Scientist: The site on this CMP/dCMP-type deaminase domain-containing protein sets greasy side chains among charged ones, across helices, strands and loops. How does a 65-residue minibinder cover such a surface while paying for the water it strips from polar groups?

The target is: MKHTTWLKIAEVVAEESKCISQKVGCVIVKNNRVLSTGYNGTPSKQPNCCDVNQHLVNDGRFQDWVDDAAKHEHHEWSNIHEIHAEMNALLYSSPTERQGATLYTTLQPCYTCSKLIAGSGITRVIYHKSYPRTPPEAIKVLEDAGIIVNCIYDKGMNQ

The starting binder is: SKEQRDILADYATALEQLYRKKNGLPPLTPNEIEKLLGDRSSKDKKRYLRIYKKLEKILKEEEEN

The two are predicted to dock like this:
Amino acid sequence: MKHTTWLKIAEVVAEESKCISQKVGCVIVKNNRVLSTGYNGTPSKQPNCCDVNQHLVNDGRFQDWVDDAAKHEHHEWSNIHEIHAEMNALLYSSPTERQGATLYTTLQPCYTCSKLIAGSGITRVIYHKSYPRTPPEAIKVLEDAGIIVNCIYDKGMNQ
Amino acid sequence: SKEQRDILADYATALEQLYRKKNGLPPLTPNEIEKLLGDRSSKDKKRYLRIYKKLEKILKEEEEN
């Protein structure tokens, strides 16, 4: 099965996220079979992003580049309360089974997720979308751990 | 969360069934499905079918290419 197909599956997983800012999906695959999936969300029995932050959307302050304070407020909340898609996918996978697996994610892993991935037994990371401001060092954590990293642009999603 | 674990089990189970279908393997048995998904409400069965159909569409489009 093609890498782009796994990324499309990760995009479907991302649709389950309740985040008002970024919906991220992740799939861990080995031997052409899924080991786990994950999307970004709050821990069990805690309010979802939309339950807490809907006022940012309803007030019209969150959209795009209009209100940096609202984006900063959400970012601070998310850093405390949301578990990233990659973290959830790792948590829901067996450590022994995921050795040598490929991690597919819809968004470039942050520094924290990259460190967790580097220690997880994953040998390849494939992502669809990068951050324009992400420094090369975010990928270097993975590459220094011997992980093959690719950004694959999904033409089916852009055209 | 418990909700996320349940949704992710639906994805894993649907992808395994679709993998088996694509490769001519025996489908998951009822016992294997129960082990993966546990007890199922009518709402849970509808969610699984929604997920299965979305994933099946992606895999059919891949086969056509």

Colleague: Mainly with its first and third helices. The structures and binding effects are all computed, and none has been tested experimentally. Each trial makes one or more replacements in the template, meaning the best design so far.

Scientist: Binder L8, in the first helix, rests against target T37, G38 and Y92. Suppose L8N were present. Would this be a poorer binder?

Colleague: No, it is predicted to be a better one, and it becomes the template. The asparagine hydrogen-bonds to the backbone of target T37 and G38 and to the T37 side chain, while still touching Y92. This strand offers polar groups that leucine can only cover, so giving them a partner probably explains the gain.

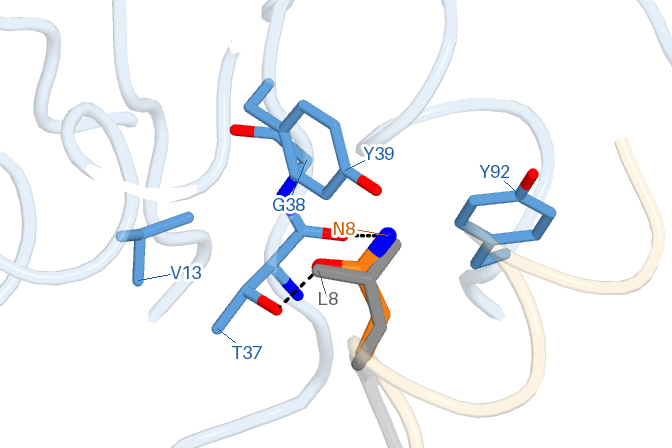
L8N beside target T37, G38 and Y92, with the old side chain gray, the new one orange and target residues blue. In every panel, a dashed line is a polar contact in that particular model; some don't hold up in repeat predictions, and the text doesn't count them.

Scientist: One turn along, binder Y11 touches target V12, V13, E16 and T37, and hydrogen-bonds to that glutamate. Is Y11F harmful or helpful?

Colleague: Helpful, according to the prediction, so it is carried forward. Phenylalanine stays against target V12, V13 and T37 but gives up E16. The ring seems to be what matters beside these valines, and the hydroxyl may cost more to remove from water than its hydrogen bond repays.

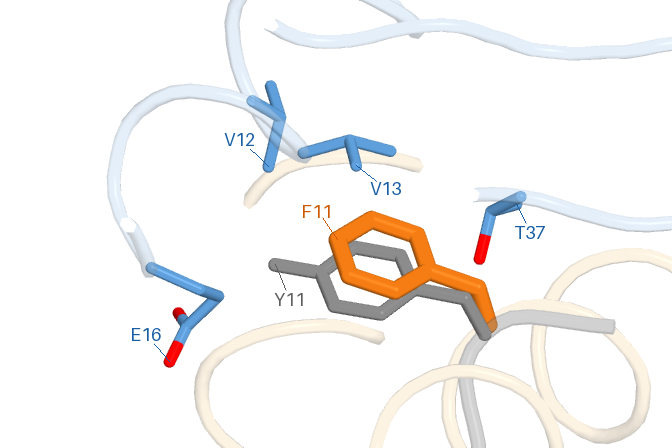
Y11F with target V12, V13, E16 and T37.

Scientist: In the first helix, binder K2 makes a backbone hydrogen bond to target S44, and binder I7 lies against target E16 and Y39. Is the variant with K2Q and I7M stronger or weaker than the template?

Colleague: Neither, its predicted binding is about on par, so the template stays. Both new residues keep the old contacts. A backbone bond need not depend on the side chain, and methionine plausibly supplies much the same nonpolar surface as isoleucine.

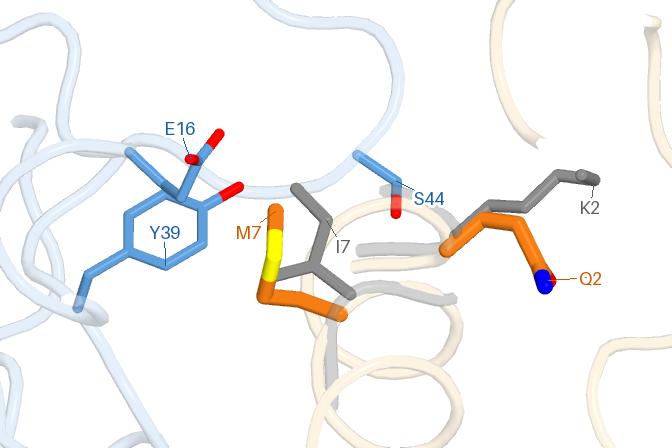
K2Q and I7M with target E16, Y39 and S44.

Scientist: Farther along that helix, binder L15 contacts target I9 and V34. Suppose L15T were present. Would binding suffer?

Colleague: No, it is expected to be about as good as before, and leucine stays. Threonine keeps target V34 but loses I9. New contacts nearby, including binder A12 against target V34, may compensate.

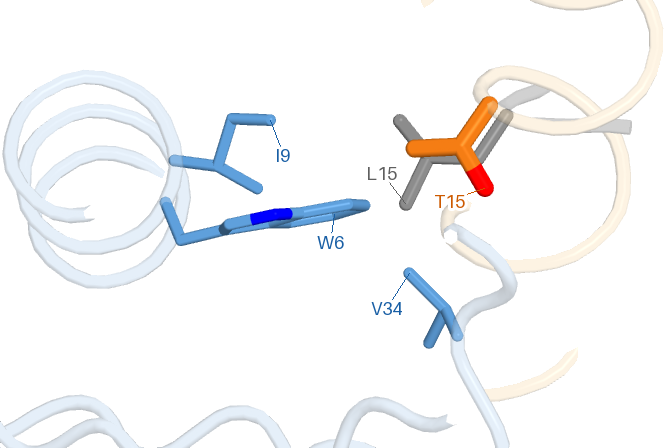
L15T with target W6, I9 and V34.

Scientist: Early in the first helix, binder Q4 touches target Y39, N88 and Y92 and hydrogen-bonds to the Y39 backbone. Binder R5 also leans on target Y92. Is Q4I with R5K harmful or helpful?

Colleague: Neither, by the prediction, and the pair is not kept. Isoleucine meets target Y39, G41 and N88, while lysine retains Y92. The glutamine's hydrogen bond disappears, as do the backbone bonds from binder S1 and K2, so nonpolar packing may be offsetting polar losses.

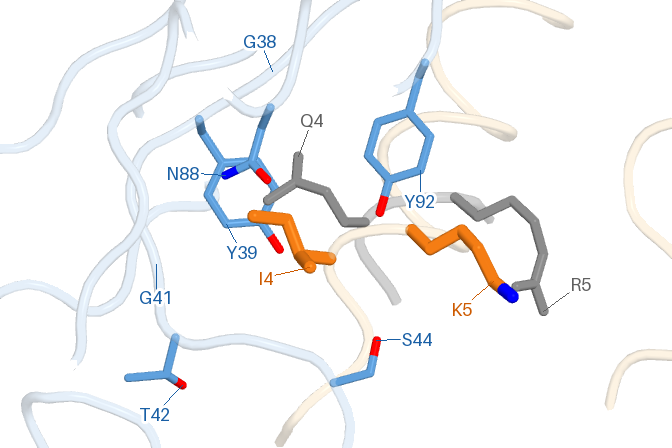
Q4I and R5K with target Y39, G41, N88 and Y92.

Scientist: In the third helix, binder I58 sits against target K8 and I9. Is the I58Y variant stronger or weaker than the template?

Colleague: Far weaker, as modelled, so isoleucine stays. Tyrosine leaves both partners and touches target V12 instead. Its long, rigid ring probably cannot fit where the compact isoleucine meets the target helix.

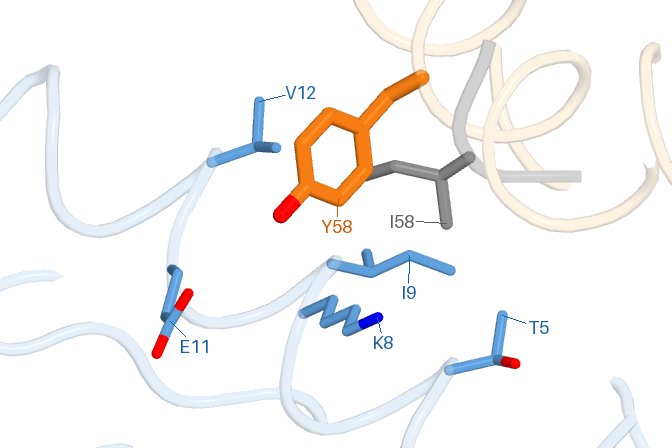
I58Y with target K8, I9 and V12.

Scientist: Binder F11 contacts target V12, V13 and T37, and binder L55, in the third helix, contacts target I9. Suppose F11Y and L55W were present. Would this be a poorer binder?

Colleague: Yes, a far poorer one is predicted, and the template stands. Tyrosine keeps the ring's contacts but makes no hydrogen bond to the target. Tryptophan spreads over target K8, I9 and V12, and binder R50 loses its salt bridge to target E16. Tyrosine already compares unfavorably at position 11, and the bulky tryptophan may displace the third helix, but their shares cannot be separated.

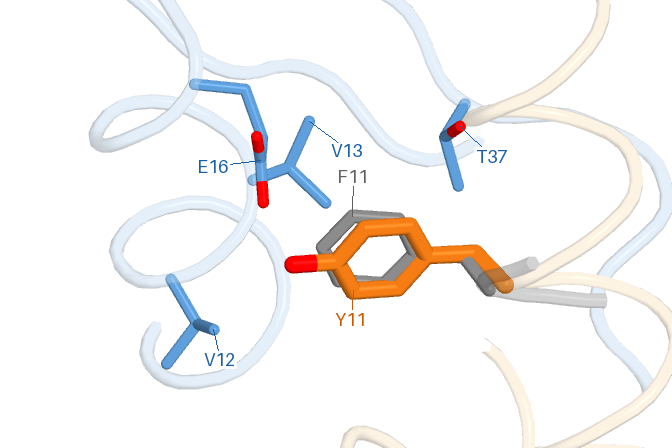
F11Y with target V12, V13, E16 and T37.

Scientist: Binder K2 has its backbone bond to target S44. In the third helix, binder K54 touches target V12 and forms a salt bridge with E15. Is K2H with K54R harmful or helpful?

Colleague: Neither, in the prediction, so both lysines remain. Histidine only grazes target S44, while arginine preserves both interactions at position 54. Either positive side chain seems to suit target E15, and the S44 bond looks dispensable here.

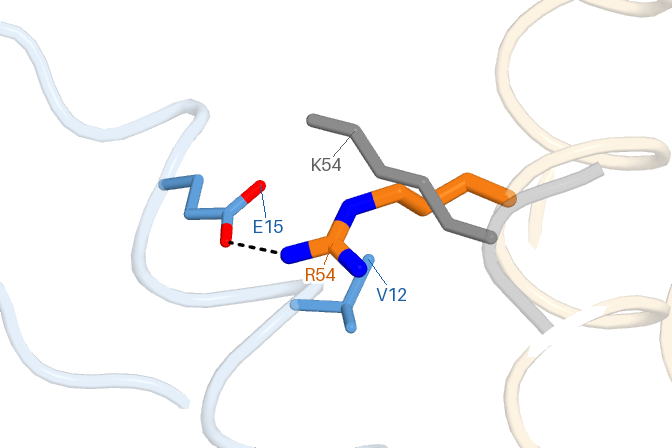
K54R with target V12 and E15.

Scientist: Binder A12, in the first helix, scarcely reaches target V34, and binder L59, in the third, rests on target M1. Is the variant with A12V and L59V stronger or weaker than the template?

Colleague: Stronger, by the prediction, and both replacements enter the template. Binder V12 now sits against target V34, whereas binder V59 only brushes target M1. Binder N8 also regains target Y92, and binder F11 regains target E16. Filling a nonpolar gap beside the strand is a plausible explanation, though neither replacement is tried alone.

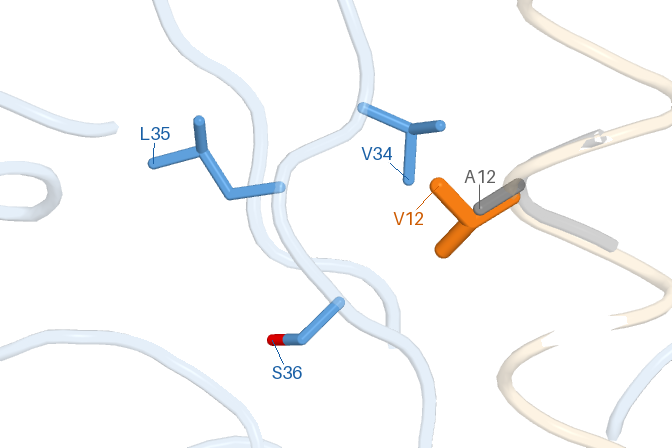
A12V with target V34, L35 and S36.

Scientist: Binder Q4 still bonds to the target Y39 backbone and touches Y39, N88 and Y92. Suppose Q4I were the only replacement. Would binding be poorer?

Colleague: No, it is computed to be about as good, and glutamine stays. Isoleucine keeps those neighbors and adds target G41, which may make up for the missing hydrogen bond.

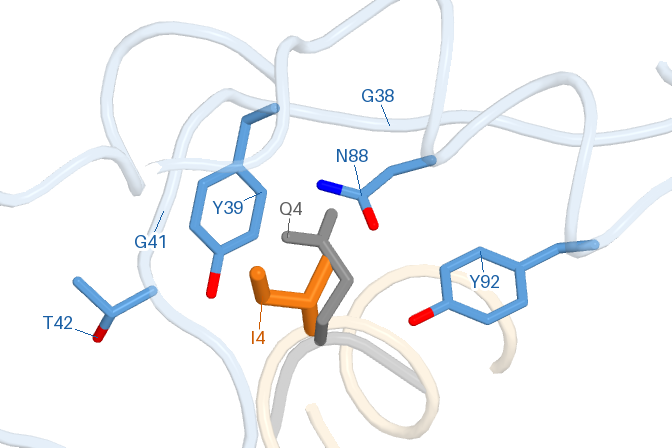
Q4I with target Y39, G41, N88 and Y92.

Scientist: Starting from that same glutamine and its contacts, is Q4E harmful or helpful?

Colleague: Neither, going by the prediction, so the template is unchanged. Glutamate lies against target Y39 and Y92 but loses N88 and the backbone bond. That suggests the bond contributes little overall.

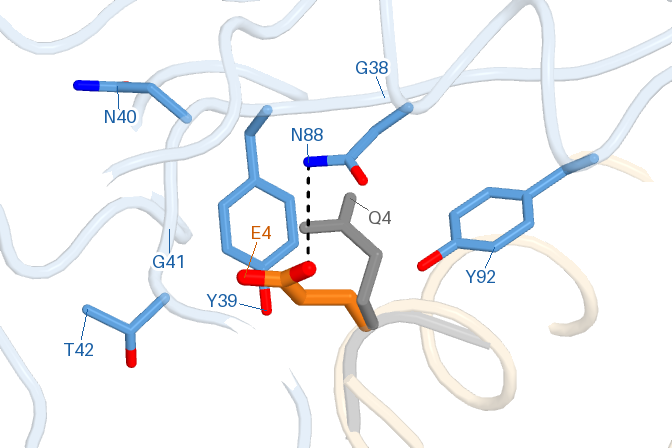
Q4E with target Y39, N88 and Y92.

Scientist: Late in the third helix, binder E62 touches target M1, K2 and T5, hydrogen-bonding to T5 and the K2 backbone. Is the E62D variant stronger or weaker?

Colleague: Neither, it is modelled on par with the template and is not adopted. Aspartate loses the packing against target K2 but keeps M1, T5 and both hydrogen bonds. The shorter acid apparently reaches far enough.

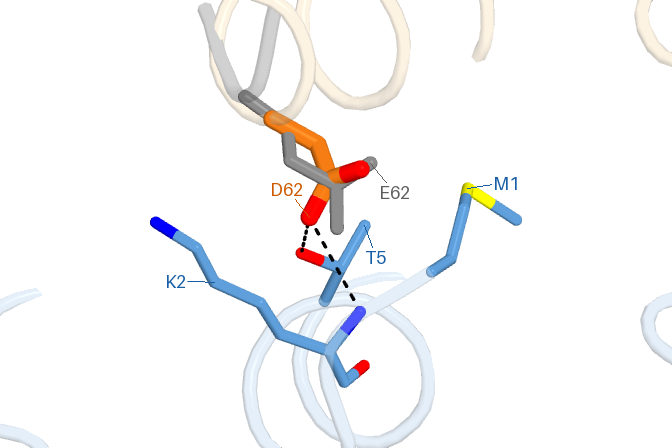
E62D with target M1, K2 and T5.

Scientist: Binder R5 lies against target Y92. Suppose R5M were present. Would the binder be worse?

Colleague: No, predicted binding is much as before, and arginine stays. Methionine also rests on target Y92, suggesting that this contact needs no positive charge.

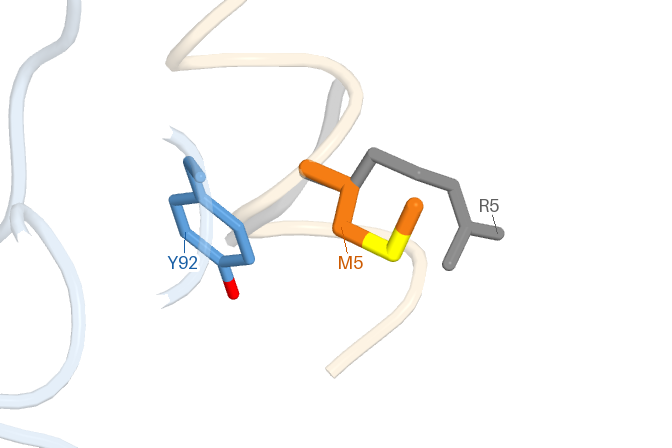
R5M with target Y92.

Scientist: For that same arginine beside target Y92, is R5Q harmful or helpful?

Colleague: Neither, as computed, and the template holds. Glutamine touches the ring too. Charged, nonpolar and neutral polar side chains all serve, perhaps because each lays a flexible carbon chain against it.

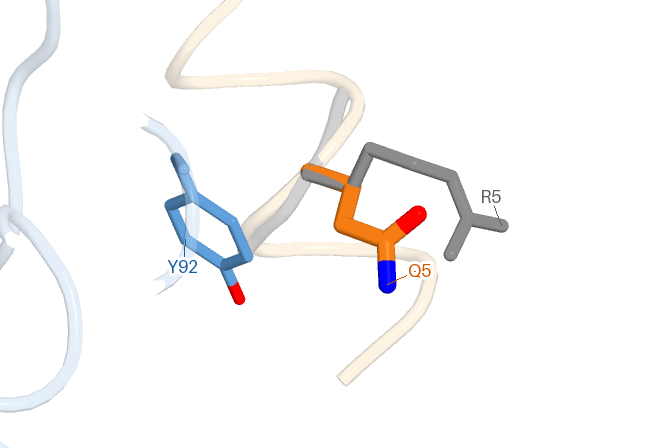
R5Q with target Y92.

Scientist: Late in the first helix, binder Y19 leans on target R33. Is the Y19Q variant stronger or weaker than the template?

Colleague: Neither, its expected binding is about level, so tyrosine remains. Glutamine instead touches target M1 and hydrogen-bonds to the N32 backbone, which looks like an even exchange.

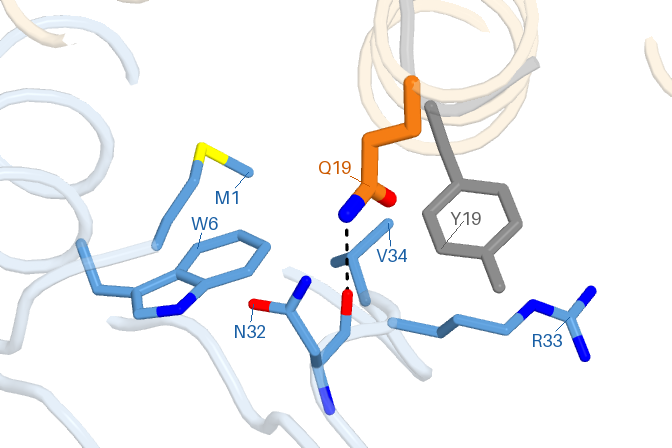
Y19Q with target M1, N32 and R33.

Scientist: Return to binder Q4, bonded to the target Y39 backbone and touching Y39, N88 and Y92. Suppose Q4R were present. Would binding weaken?

Colleague: No, it is predicted to stay about the same, and glutamine is retained. Arginine contacts target Y39, G41 and Y92 and bonds to the T42 backbone. With either charge tolerated, this spot probably allows several comparable arrangements.

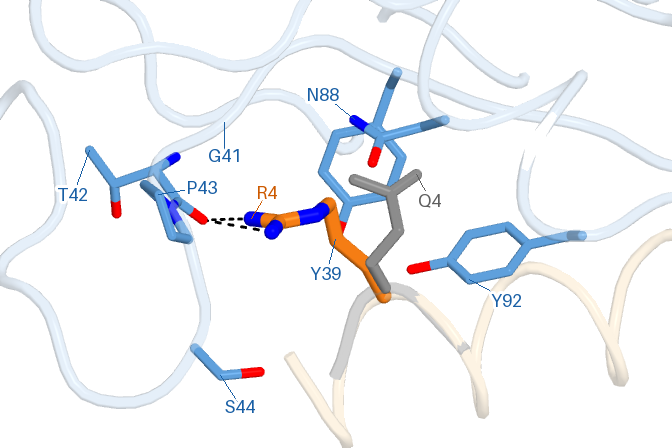
Q4R with target Y39, G41, T42 and Y92.

Scientist: Binder N8 hydrogen-bonds to the backbone and side chain of target T37 and touches Y92. Binder L15 contacts target I9 and V34. Is N8Y with L15F harmful or helpful?

Colleague: Harmful, the prediction says, so neither is kept. Tyrosine shifts to target L35 and S36, bonding to the L35 backbone, while phenylalanine keeps the leucine's partners and adds target W6. Losing the T37 bonds is a likely cost, but two larger rings may also crowd the helix, and neither replacement can be blamed alone.

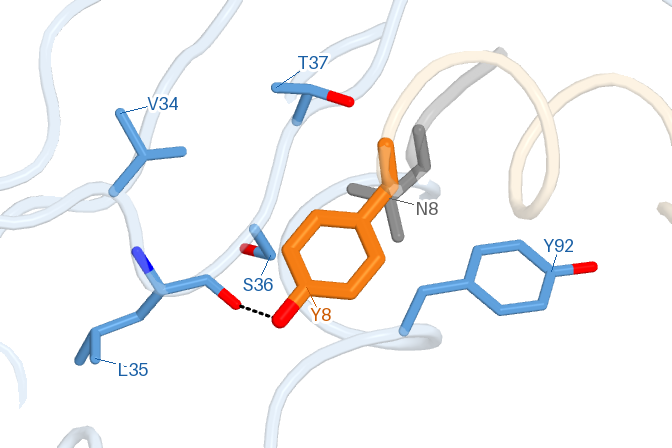
N8Y with target L35, S36, T37 and Y92.

Scientist: Binder S1, in the loop before the first helix, touches target S44 and makes a backbone hydrogen bond to Y92. Is the S1H variant stronger or weaker?

Colleague: Neither, it is predicted to match the template roughly, and serine stays. Histidine finds no lasting contact, but binder R5 gains a backbone bond to target Y92, possibly standing in for the lost one.

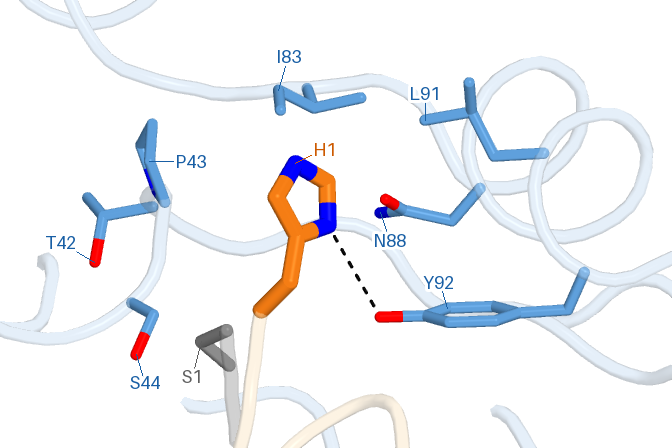
S1H with target S44 and Y92.

Scientist: Which design comes out best overall?

Colleague: The one carrying L8N, Y11F, A12V and L59V. It is predicted to bind far better than the start, and its interface is modelled with confidence.

Its sequence is: SKEQRDINADFVTALEQLYRKKNGLPPLTPNEIEKLLGDRSSKDKKRYLRIYKKLEKIVKEEEEN

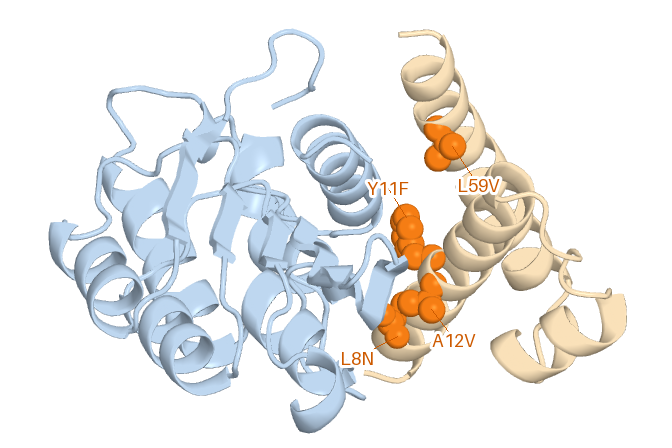
The whole final complex, with the target pale blue, the binder pale orange and side chains that differ from the start as orange spheres.

Scientist: So what does this target want from a binder?

Colleague: The predictions favor a first helix that matches polar and nonpolar patches separately. The clearest preferences are asparagine at binder position 8, hydrogen-bonding to the target strand at T37, and phenylalanine at 11, against target V12 and V13. Valine at binder position 12, facing target V34, is favored in combination with valine at 59.

On the third helix, they favor aliphatic side chains at binder positions 55 and 58, against target K8, I9 and V12. Around these, lysine or arginine at binder 54 pairs with target E15, and either acid at binder 62 bonds to target T5 and the K2 backbone. Binder positions 1, 2, 4, 5, 7 and 19 accept the replacements tried without a predicted gain, and 15 accepts threonine.

What the predictions disfavor is extra aromatic bulk at the heart of the interface: tyrosine at binder 58, and the combinations of F11Y with L55W and N8Y with L15F.